Editing a minibinder against an ArsR family regulator

The target is an ArsR family transcriptional regulator from unclassified Candidatus Bathyarchaeota, possibly a single domain of it.

Target sequence: MKNDNVIAVVEKGLGNPVKLRILRVLASEPGSAFTKYELEKRTYAKPVSLRKNLRELVSIGWVEELPYLPRKYRLNLQNEVLKHLLDFFKAVKYI

Starting minibinder: SEEYKRELRRLIDEYYAEGNYERMDRVWDALADVEEAEDADEDNPFYFESGEEFLDWLERNVL

In silico complex, binder last:
Amino acid sequence: MKNDNVIAVVEKGLGNPVKLRILRVLASEPGSAFTKYELEKRTYAKPVSLRKNLRELVSIGWVEELPYLPRKYRLNLQNEVLKHLLDFFKAVKYI
Amino acid sequence: SEEYKRELRRLIDEYYAEGNYERMDRVWDALADVEEAEDADEDNPFYFESGEEFLDWLERNVL
Repeated sequence: MKNDNVIAVVEKGLGNPVKLRILRVLASEPGSAFTKYELEKRTYAKPVSLRKNLRELVSIGWVEELPYLPRKYRLNLQNEVLKHLLDFFKAVKYI
Repeated sequence: SEEYKRELRRLIDEYYAEGNYERMDRVWDALADVEEAEDADEDNPFYFESGEEFLDWLERNVL
């Protein structure tokens, strides 16, 4: 059975390099949560680009937004698609 | 506009160094708002006639 939701999720999550950079940073310390400031510094993305792409990763459930002040972000390690993606990243040594 | 973005960046770094993370984050979002408006609009809604007007806007809307 075709899963149209998974297709759209993958295309949204992997649609540009800024999202990959965010995921790589979060995967480097998967138990840690980061602010937008910290993610900007580590991804080298412009604030407008980081904010947009981070929101999209949250919307598909790959990244959690935590209710700190300021908000912090970490990988949602319970997400099944993300689990497979991280396995792929490890296999090709992206992480 | 570049001068104002540079000032917002300076404030972000300053508040971060001071441990004022809430203000740091608010100024960070203001910088992203300025960038978003520049990307989307030919008329810049963040035009300020003076440094005093910019600082007043910042105090009222961001800090």

All structures and outcomes here are computed predictions, not laboratory measurements.

Variant 1. With glutamate in place of Asp25 and glycine in place of Asp39, both in its second helix, the starting design becomes a much weaker predicted binder. The longer Glu25 reaches the backbone of target Arg71 but gives up the salt bridge to target Lys36. Gly39 drops a marginal contact, and binder Trp28 no longer rests against target Tyr37 and Glu40. Keeping a charge does not guarantee keeping its partner. The starting design remains the incumbent, the best so far.

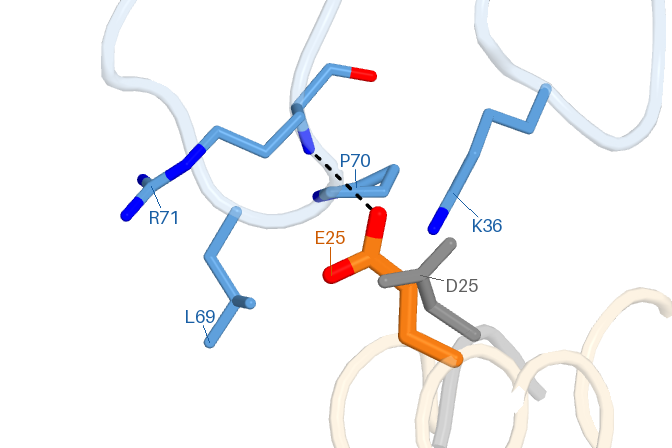
Glutamate in place of Asp25 near target Lys36, Pro70 and Arg71, with the old side chain gray, the new one orange and target residues blue. The close-ups each come from a single predicted structure, whose polar contacts are dashed; the text follows the consensus of the predictions, so the two can differ.

Variant 2. With arginine in place of Glu22, serine in place of Ala32 and aspartate in place of Glu36, interaction with the target is predicted to be strongly disfavoured. Ser32 adds hydrogen bonds to target Arg51 and the Val48 backbone. However, Arg22 loses contact with target Leu69, and the shorter Asp36 loses the salt bridge to Arg51. The new bonds apparently cannot offset these losses, and the incumbent stays.

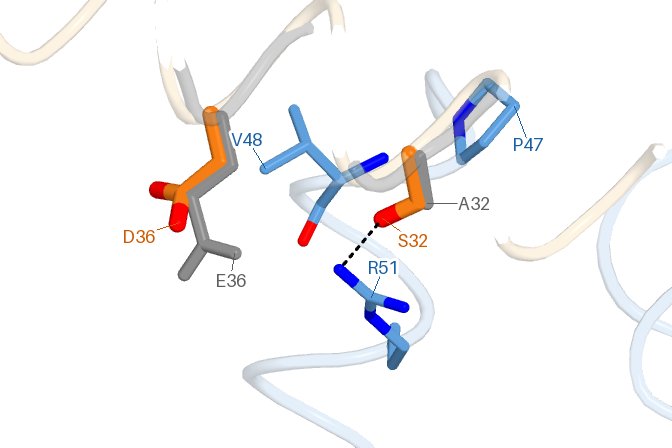
Serine in place of Ala32 and aspartate in place of Glu36, with target Pro47, Val48 and Arg51.

Variant 3. If glycine in place of Asp13 and methionine in place of Tyr16 are engineered into the first helix, the target is expected to find the binder an essentially unchanged partner. Gly13 gives up a hydrogen bond to target Tyr37 and a salt bridge to target Lys41, while Met16 still lies against Tyr37. The polar contacts of Asp13 therefore seem dispensable here. Neither edit is kept.

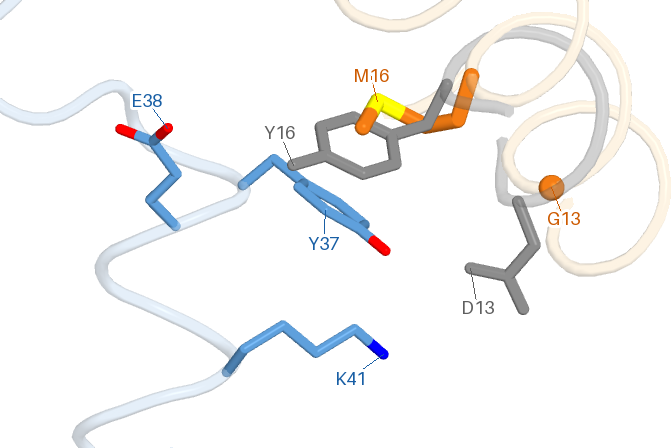
Methionine in place of Tyr16 and glycine in place of Asp13, with target Tyr37, Glu38 and Lys41.

Variant 4. Tyrosine in place of both Asp25 and Glu35 is a large predicted loss for binding. In the incumbent, Asp25 pairs with target Lys36, while Glu35 lies along target Lys46, Pro47 and Val48 and hydrogen-bonds to the Val48 backbone. The variant has no reliable modelled placement, so its contacts cannot be read. Bulky neutral rings plausibly suit these acidic sites poorly, and both are discarded.

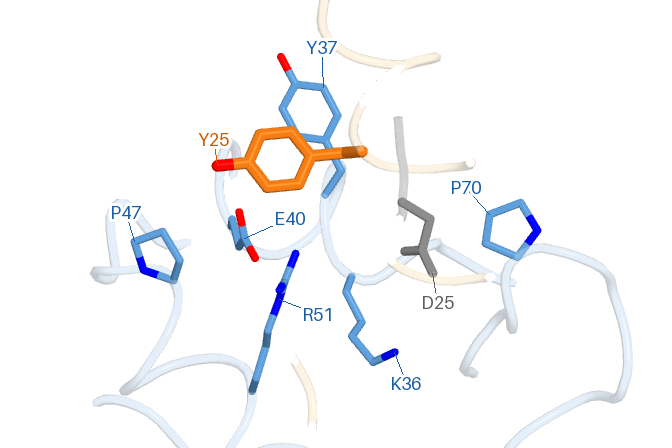
Tyrosine in place of Asp25, with target residues including Lys36 and Pro70.

Variant 5. As a variant of the incumbent, the design with glutamine in place of Arg9 and alanine in place of Ile12 is a stronger predicted binder. Arg9 had a salt bridge to target Glu40 but also sat near the like-charged target Lys41; neutral Gln9 only grazes them. Ala12 still meets target Tyr37, and binder Tyr16 gains packing and a hydrogen bond with target Glu38. Less repulsion or a closer-fitting first helix could explain the gain. Both edits enter the new incumbent.

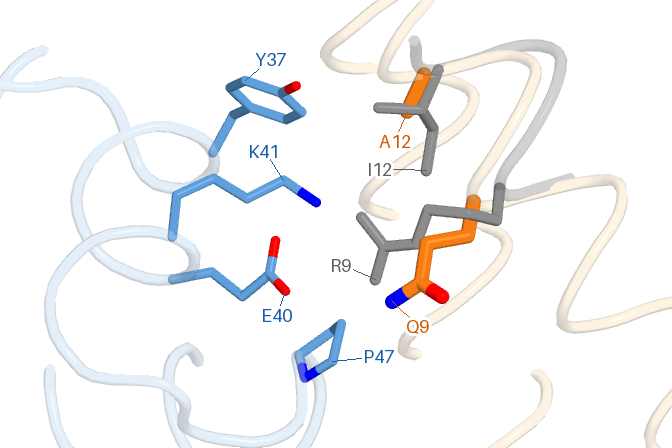
Glutamine in place of Arg9 and alanine in place of Ile12, with target Tyr37, Glu40 and Lys41.

Variant 6. With glutamate in place of both Ala40 and Asp56, interaction with the target is predicted to be essentially unaffected. These binder positions, in the second and third helices, have no steady contact with the target before or after, which probably explains their tolerance. The incumbent stands.

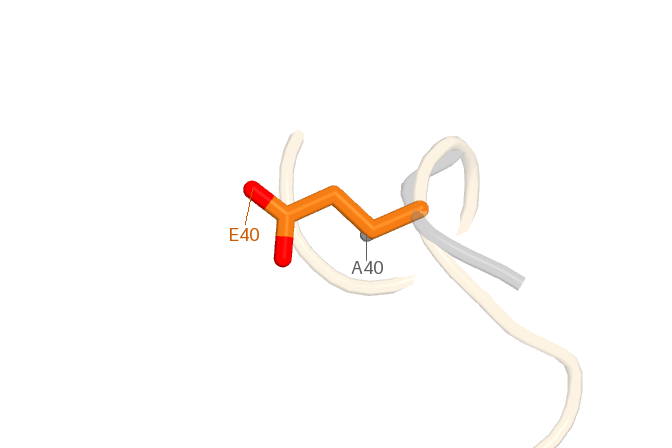
Glutamate in place of Ala40, with no target residue near enough to draw.

Variant 7. If the binder takes threonine in place of Ala12 and alanine in place of Val34, the target is expected to find it about as tight a partner. Thr12 preserves the contact with target Tyr37, and position 34 stays off the interface. A backbone hydrogen bond between binder Asp29 and target Arg51 disappears at no evident cost. The edits are not carried forward.

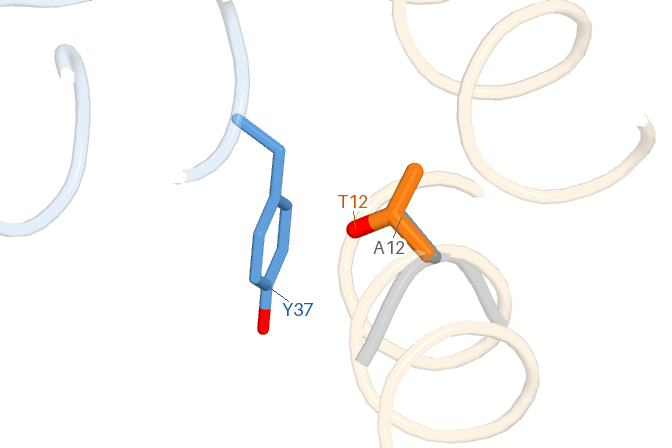
Threonine in place of Ala12, beside target Tyr37.

Variant 8. Glutamate in place of Asp13, together with asparagine in place of Glu36, is a major predicted loss for binding. No dependable complex emerges. Asp13 had engaged target Tyr37 and Lys41, but variant 3 tolerated its removal. Suspicion thus leans toward Asn36, which lacks the charge Glu36 uses to pair with target Arg51, although the edits are not tested separately. Both are dropped.

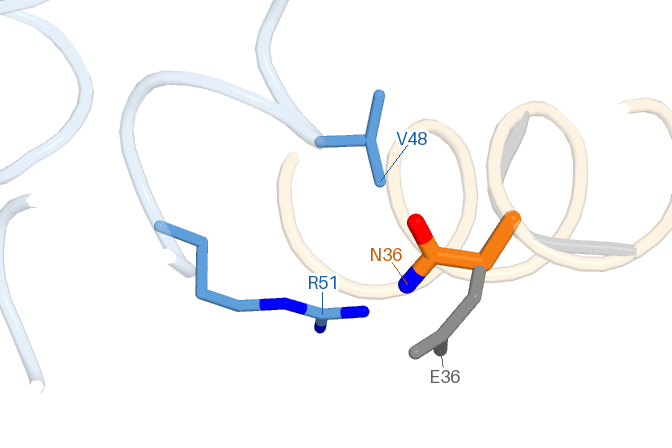
Asparagine in place of Glu36 near target Val48 and Arg51, overlaid on the incumbent's pose.

Variant 9. The design with glutamine in place of Asp33 and isoleucine in place of Glu35 is a far weaker predicted binder than the incumbent, which stays. Its position on the target is uncertain. Gln33 lacks the charge for the salt bridge to target Arg51, and the isoleucine side chain cannot hydrogen-bond to the backbone of target Val48. Either loss could matter.

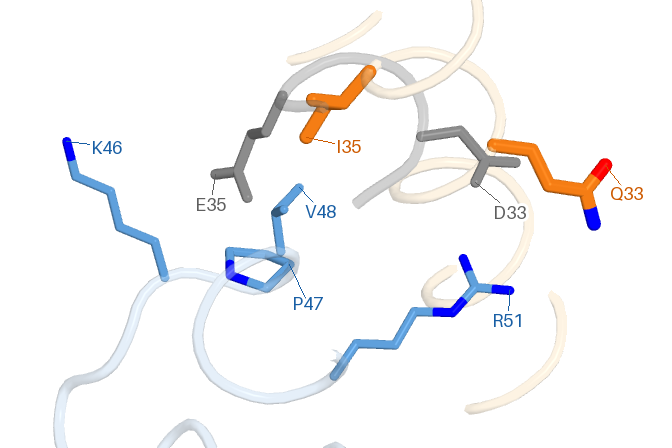
Isoleucine in place of Glu35 and glutamine in place of Asp33, with target Lys46, Pro47, Val48 and Arg51.

Variant 10. With lysine in place of Leu31, leucine in place of Asp33 and lysine in place of Glu35, interaction is predicted to be heavily disfavoured. The model finds no convincing arrangement. Leu31 had offered a nonpolar surface to target Pro47, and the edits replace it and two acids while bringing positive charge toward target Lys46 and Arg51. Repulsion is a likely contributor, and none is retained.

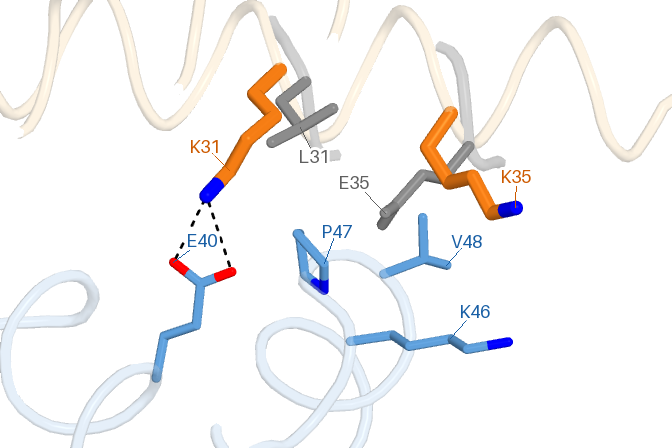
Lysine in place of both Glu35 and Leu31, with target Glu40, Lys46, Pro47 and Val48.

Variant 11. If alanine is engineered in place of both Tyr16 and Asp33, the target is expected to find the binder a much looser partner. Ala16 still touches target Tyr37 but loses target Glu38. Ala33 scarcely reaches target Arg51, and binder Asp29 also loses its salt bridge and backbone hydrogen bond to that arginine. The acids around Arg51 may work as a group, though the trimmed ring could share the blame. The incumbent is unchanged.

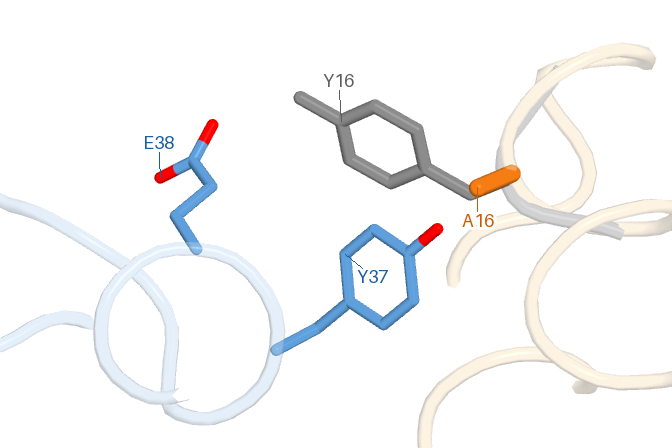
Alanine in place of Tyr16, with target Tyr37 and Glu38.

Variant 12. Alanine in place of both Glu22 and Asp29 is a predicted loss for binding, though a less severe one. Glu22 had only brushed target Leu69 and Pro70, whereas Asp29 bridged target Lys36 and Arg51. Ala29 forms neither salt bridge, and binder Asp25 loses its own to Lys36. That points to position 29 as the likelier cause. Both edits are set aside.

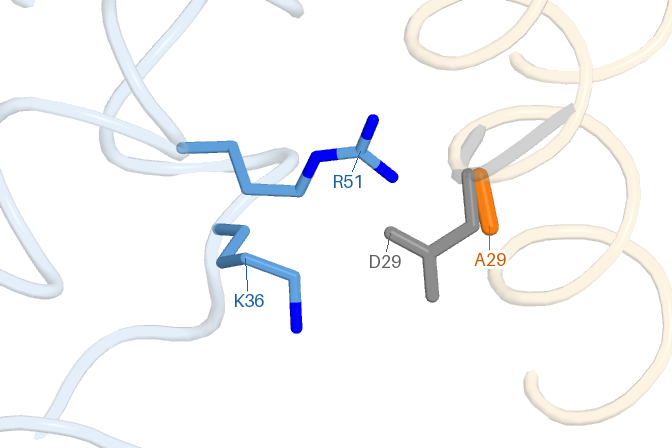
Alanine in place of Asp29, with target Lys36 and Arg51.

Variant 13. The design with alanine in place of Asp13, phenylalanine in place of Asp25 and aspartate in place of Glu35 is a much weaker predicted binder. It cannot be placed with confidence. Phe25 has no charge to offer target Lys36, and Asp35 may be too short to reach the backbone of target Val48. Ala13 seems less suspect, given variant 3. The incumbent holds.

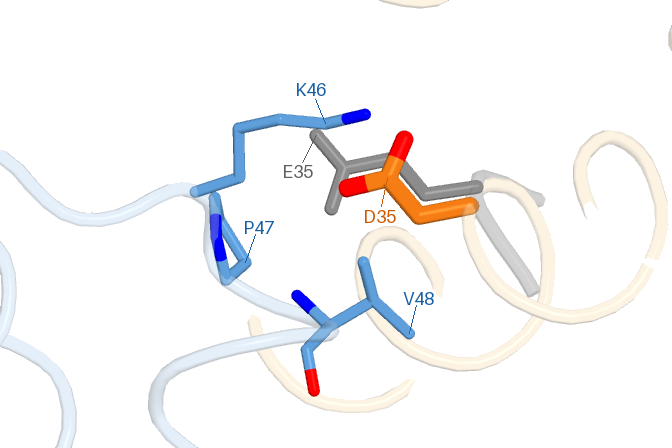
Aspartate in place of Glu35 near target Lys46, Pro47 and Val48, overlaid on the incumbent's pose.

Variant 14. With leucine in place of both Ala12 and Ala32, interaction is predicted to be sharply disfavoured, and no trustworthy binding mode appears. Position 12, facing target Tyr37, has already accommodated isoleucine and threonine. Ala32 nestles against target Pro47 and Arg51, so crowding there is the more plausible explanation. Both alanines stay.

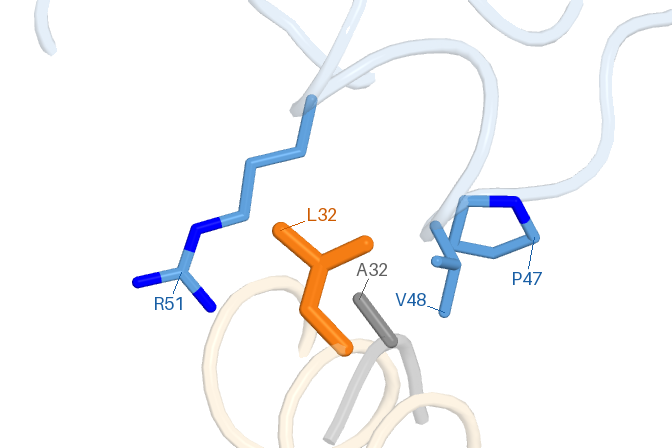
Leucine in place of Ala32, with target Pro47, Val48 and Arg51.

Variant 15. If the binder receives asparagine in place of Asp13, arginine in place of Asp25 and asparagine in place of Asp29, the target is expected to find it a far looser partner. The modelled complex is unreliable. The edits remove the acids that paired with target Lys41, Lys36 and Arg51, and Arg25 may also repel Lys36. None is adopted.

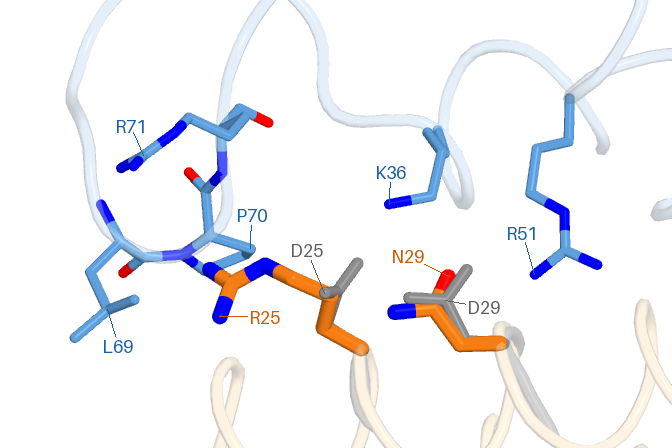
Asparagine in place of Asp29 and arginine in place of Asp25 near target Lys36, Arg51 and Pro70, overlaid on the incumbent's pose.

Variant 16. Tyrosine in place of Asp29, combined with aspartate in place of Glu35, is a large predicted loss for binding. The variant finds no well-defined seat on the target. Tyr29 cannot form the salt bridges to target Lys36 and Arg51, while Asp35 again shortens the reach toward target Val48. Their shares cannot be separated, and the incumbent remains.

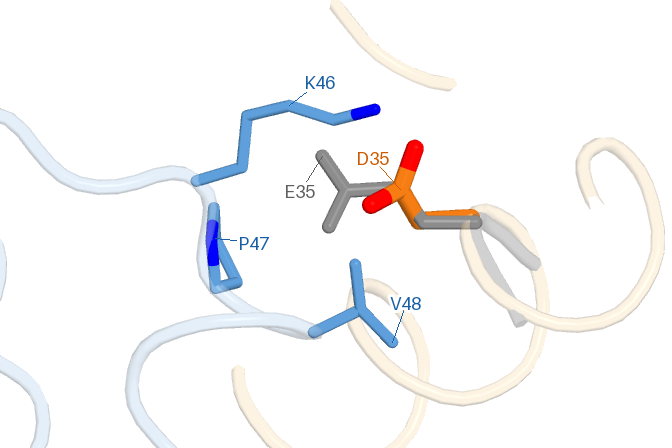
Aspartate in place of Glu35 beside target Lys46, Pro47 and Val48, overlaid on the incumbent's pose.

Variant 17. The design with asparagine in place of Gln9, histidine in place of Tyr16 and proline in place of Ala32 is a far weaker predicted binder. Its docking is unresolved. Gln9 made little contact, and His16 may not reproduce the hydrogen bond to target Glu38. Proline, lacking a backbone amide hydrogen, probably disrupts the second helix where it meets target Pro47 and Arg51. All three are discarded.

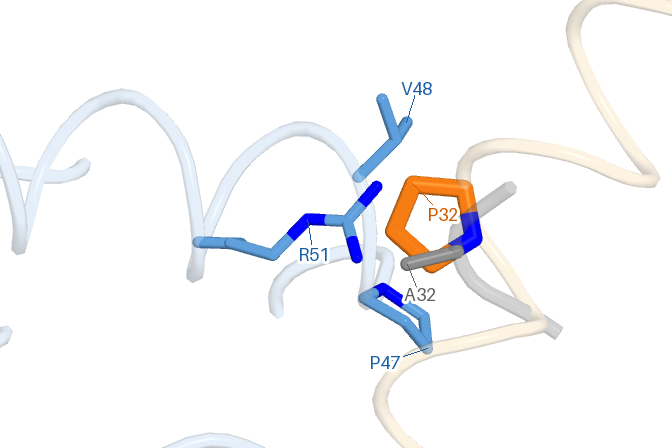
Proline in place of Ala32 near target Pro47, Val48 and Arg51, overlaid on the incumbent's pose.

Variant 18. With glutamate in place of Asp39, glutamate in place of Asn44 and aspartate in place of Leu55, interaction is predicted to be favoured. Asp39 only skimmed target Lys46 and Val48, whereas the longer Glu39 settles against Val48. Glu44, in a loop, and Asp55, in the third helix, make no steady target contact, but their added negative charge may suit this positively charged target. No edit can be credited alone, and the gain comes despite losing the backbone hydrogen bond between binder Asp29 and target Arg51. All three are kept.

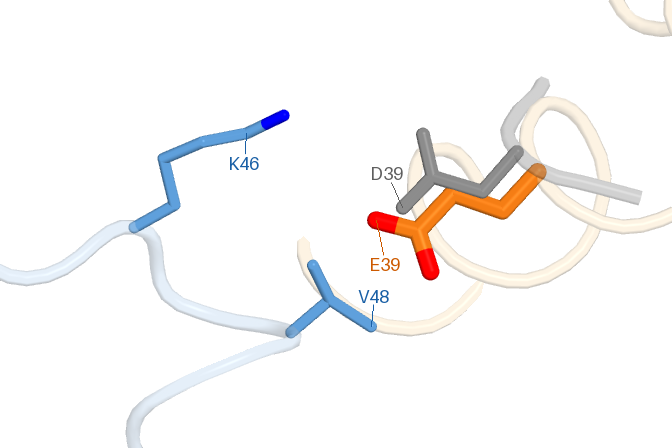
Glutamate in place of Asp39, with target Lys46 and Val48.

Variant 18 is the best design overall, with a confidently modelled interface and better predicted binding than the start. It carries Gln9 and Ala12 from variant 5, plus Glu39, Glu44 and Asp55.

Final sequence: SEEYKRELQRLADEYYAEGNYERMDRVWDALADVEEAEEADEDEPFYFESGEEFDDWLERNVL

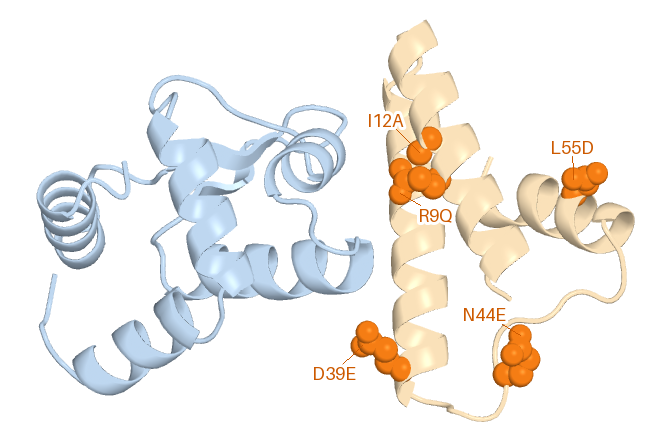
The final complex, with the target pale blue, the binder pale orange and side chains that differ from the start as orange spheres.

The predictions favour an acidic second helix built around nonpolar contacts. Binder Trp28, never edited, lies against target Lys36, Tyr37, Glu40, Pro47, Leu50 and Arg51. Nearby, binder Tyr21 meets target Pro70, Met24 meets Tyr37, and Leu31 and the small Ala32 meet Pro47. Aspartates at binder positions 25, 29 and 33 and glutamate at 36 pair with target Lys36 and Arg51, while the long Glu35 and Glu39 reach Val48.

The first helix appears more forgiving. The preferred design has neutral glutamine at 9, a small residue at 12 and tyrosine at 16, facing target Tyr37 and Glu38. Because edits always came in groups, these preferences are inferences. The predictions argue against neutralising, reversing or resizing the acids at 25, 29, 33, 35 and 36, against bulk or proline at 32, and against adding positive charge opposite the target's lysines and arginines.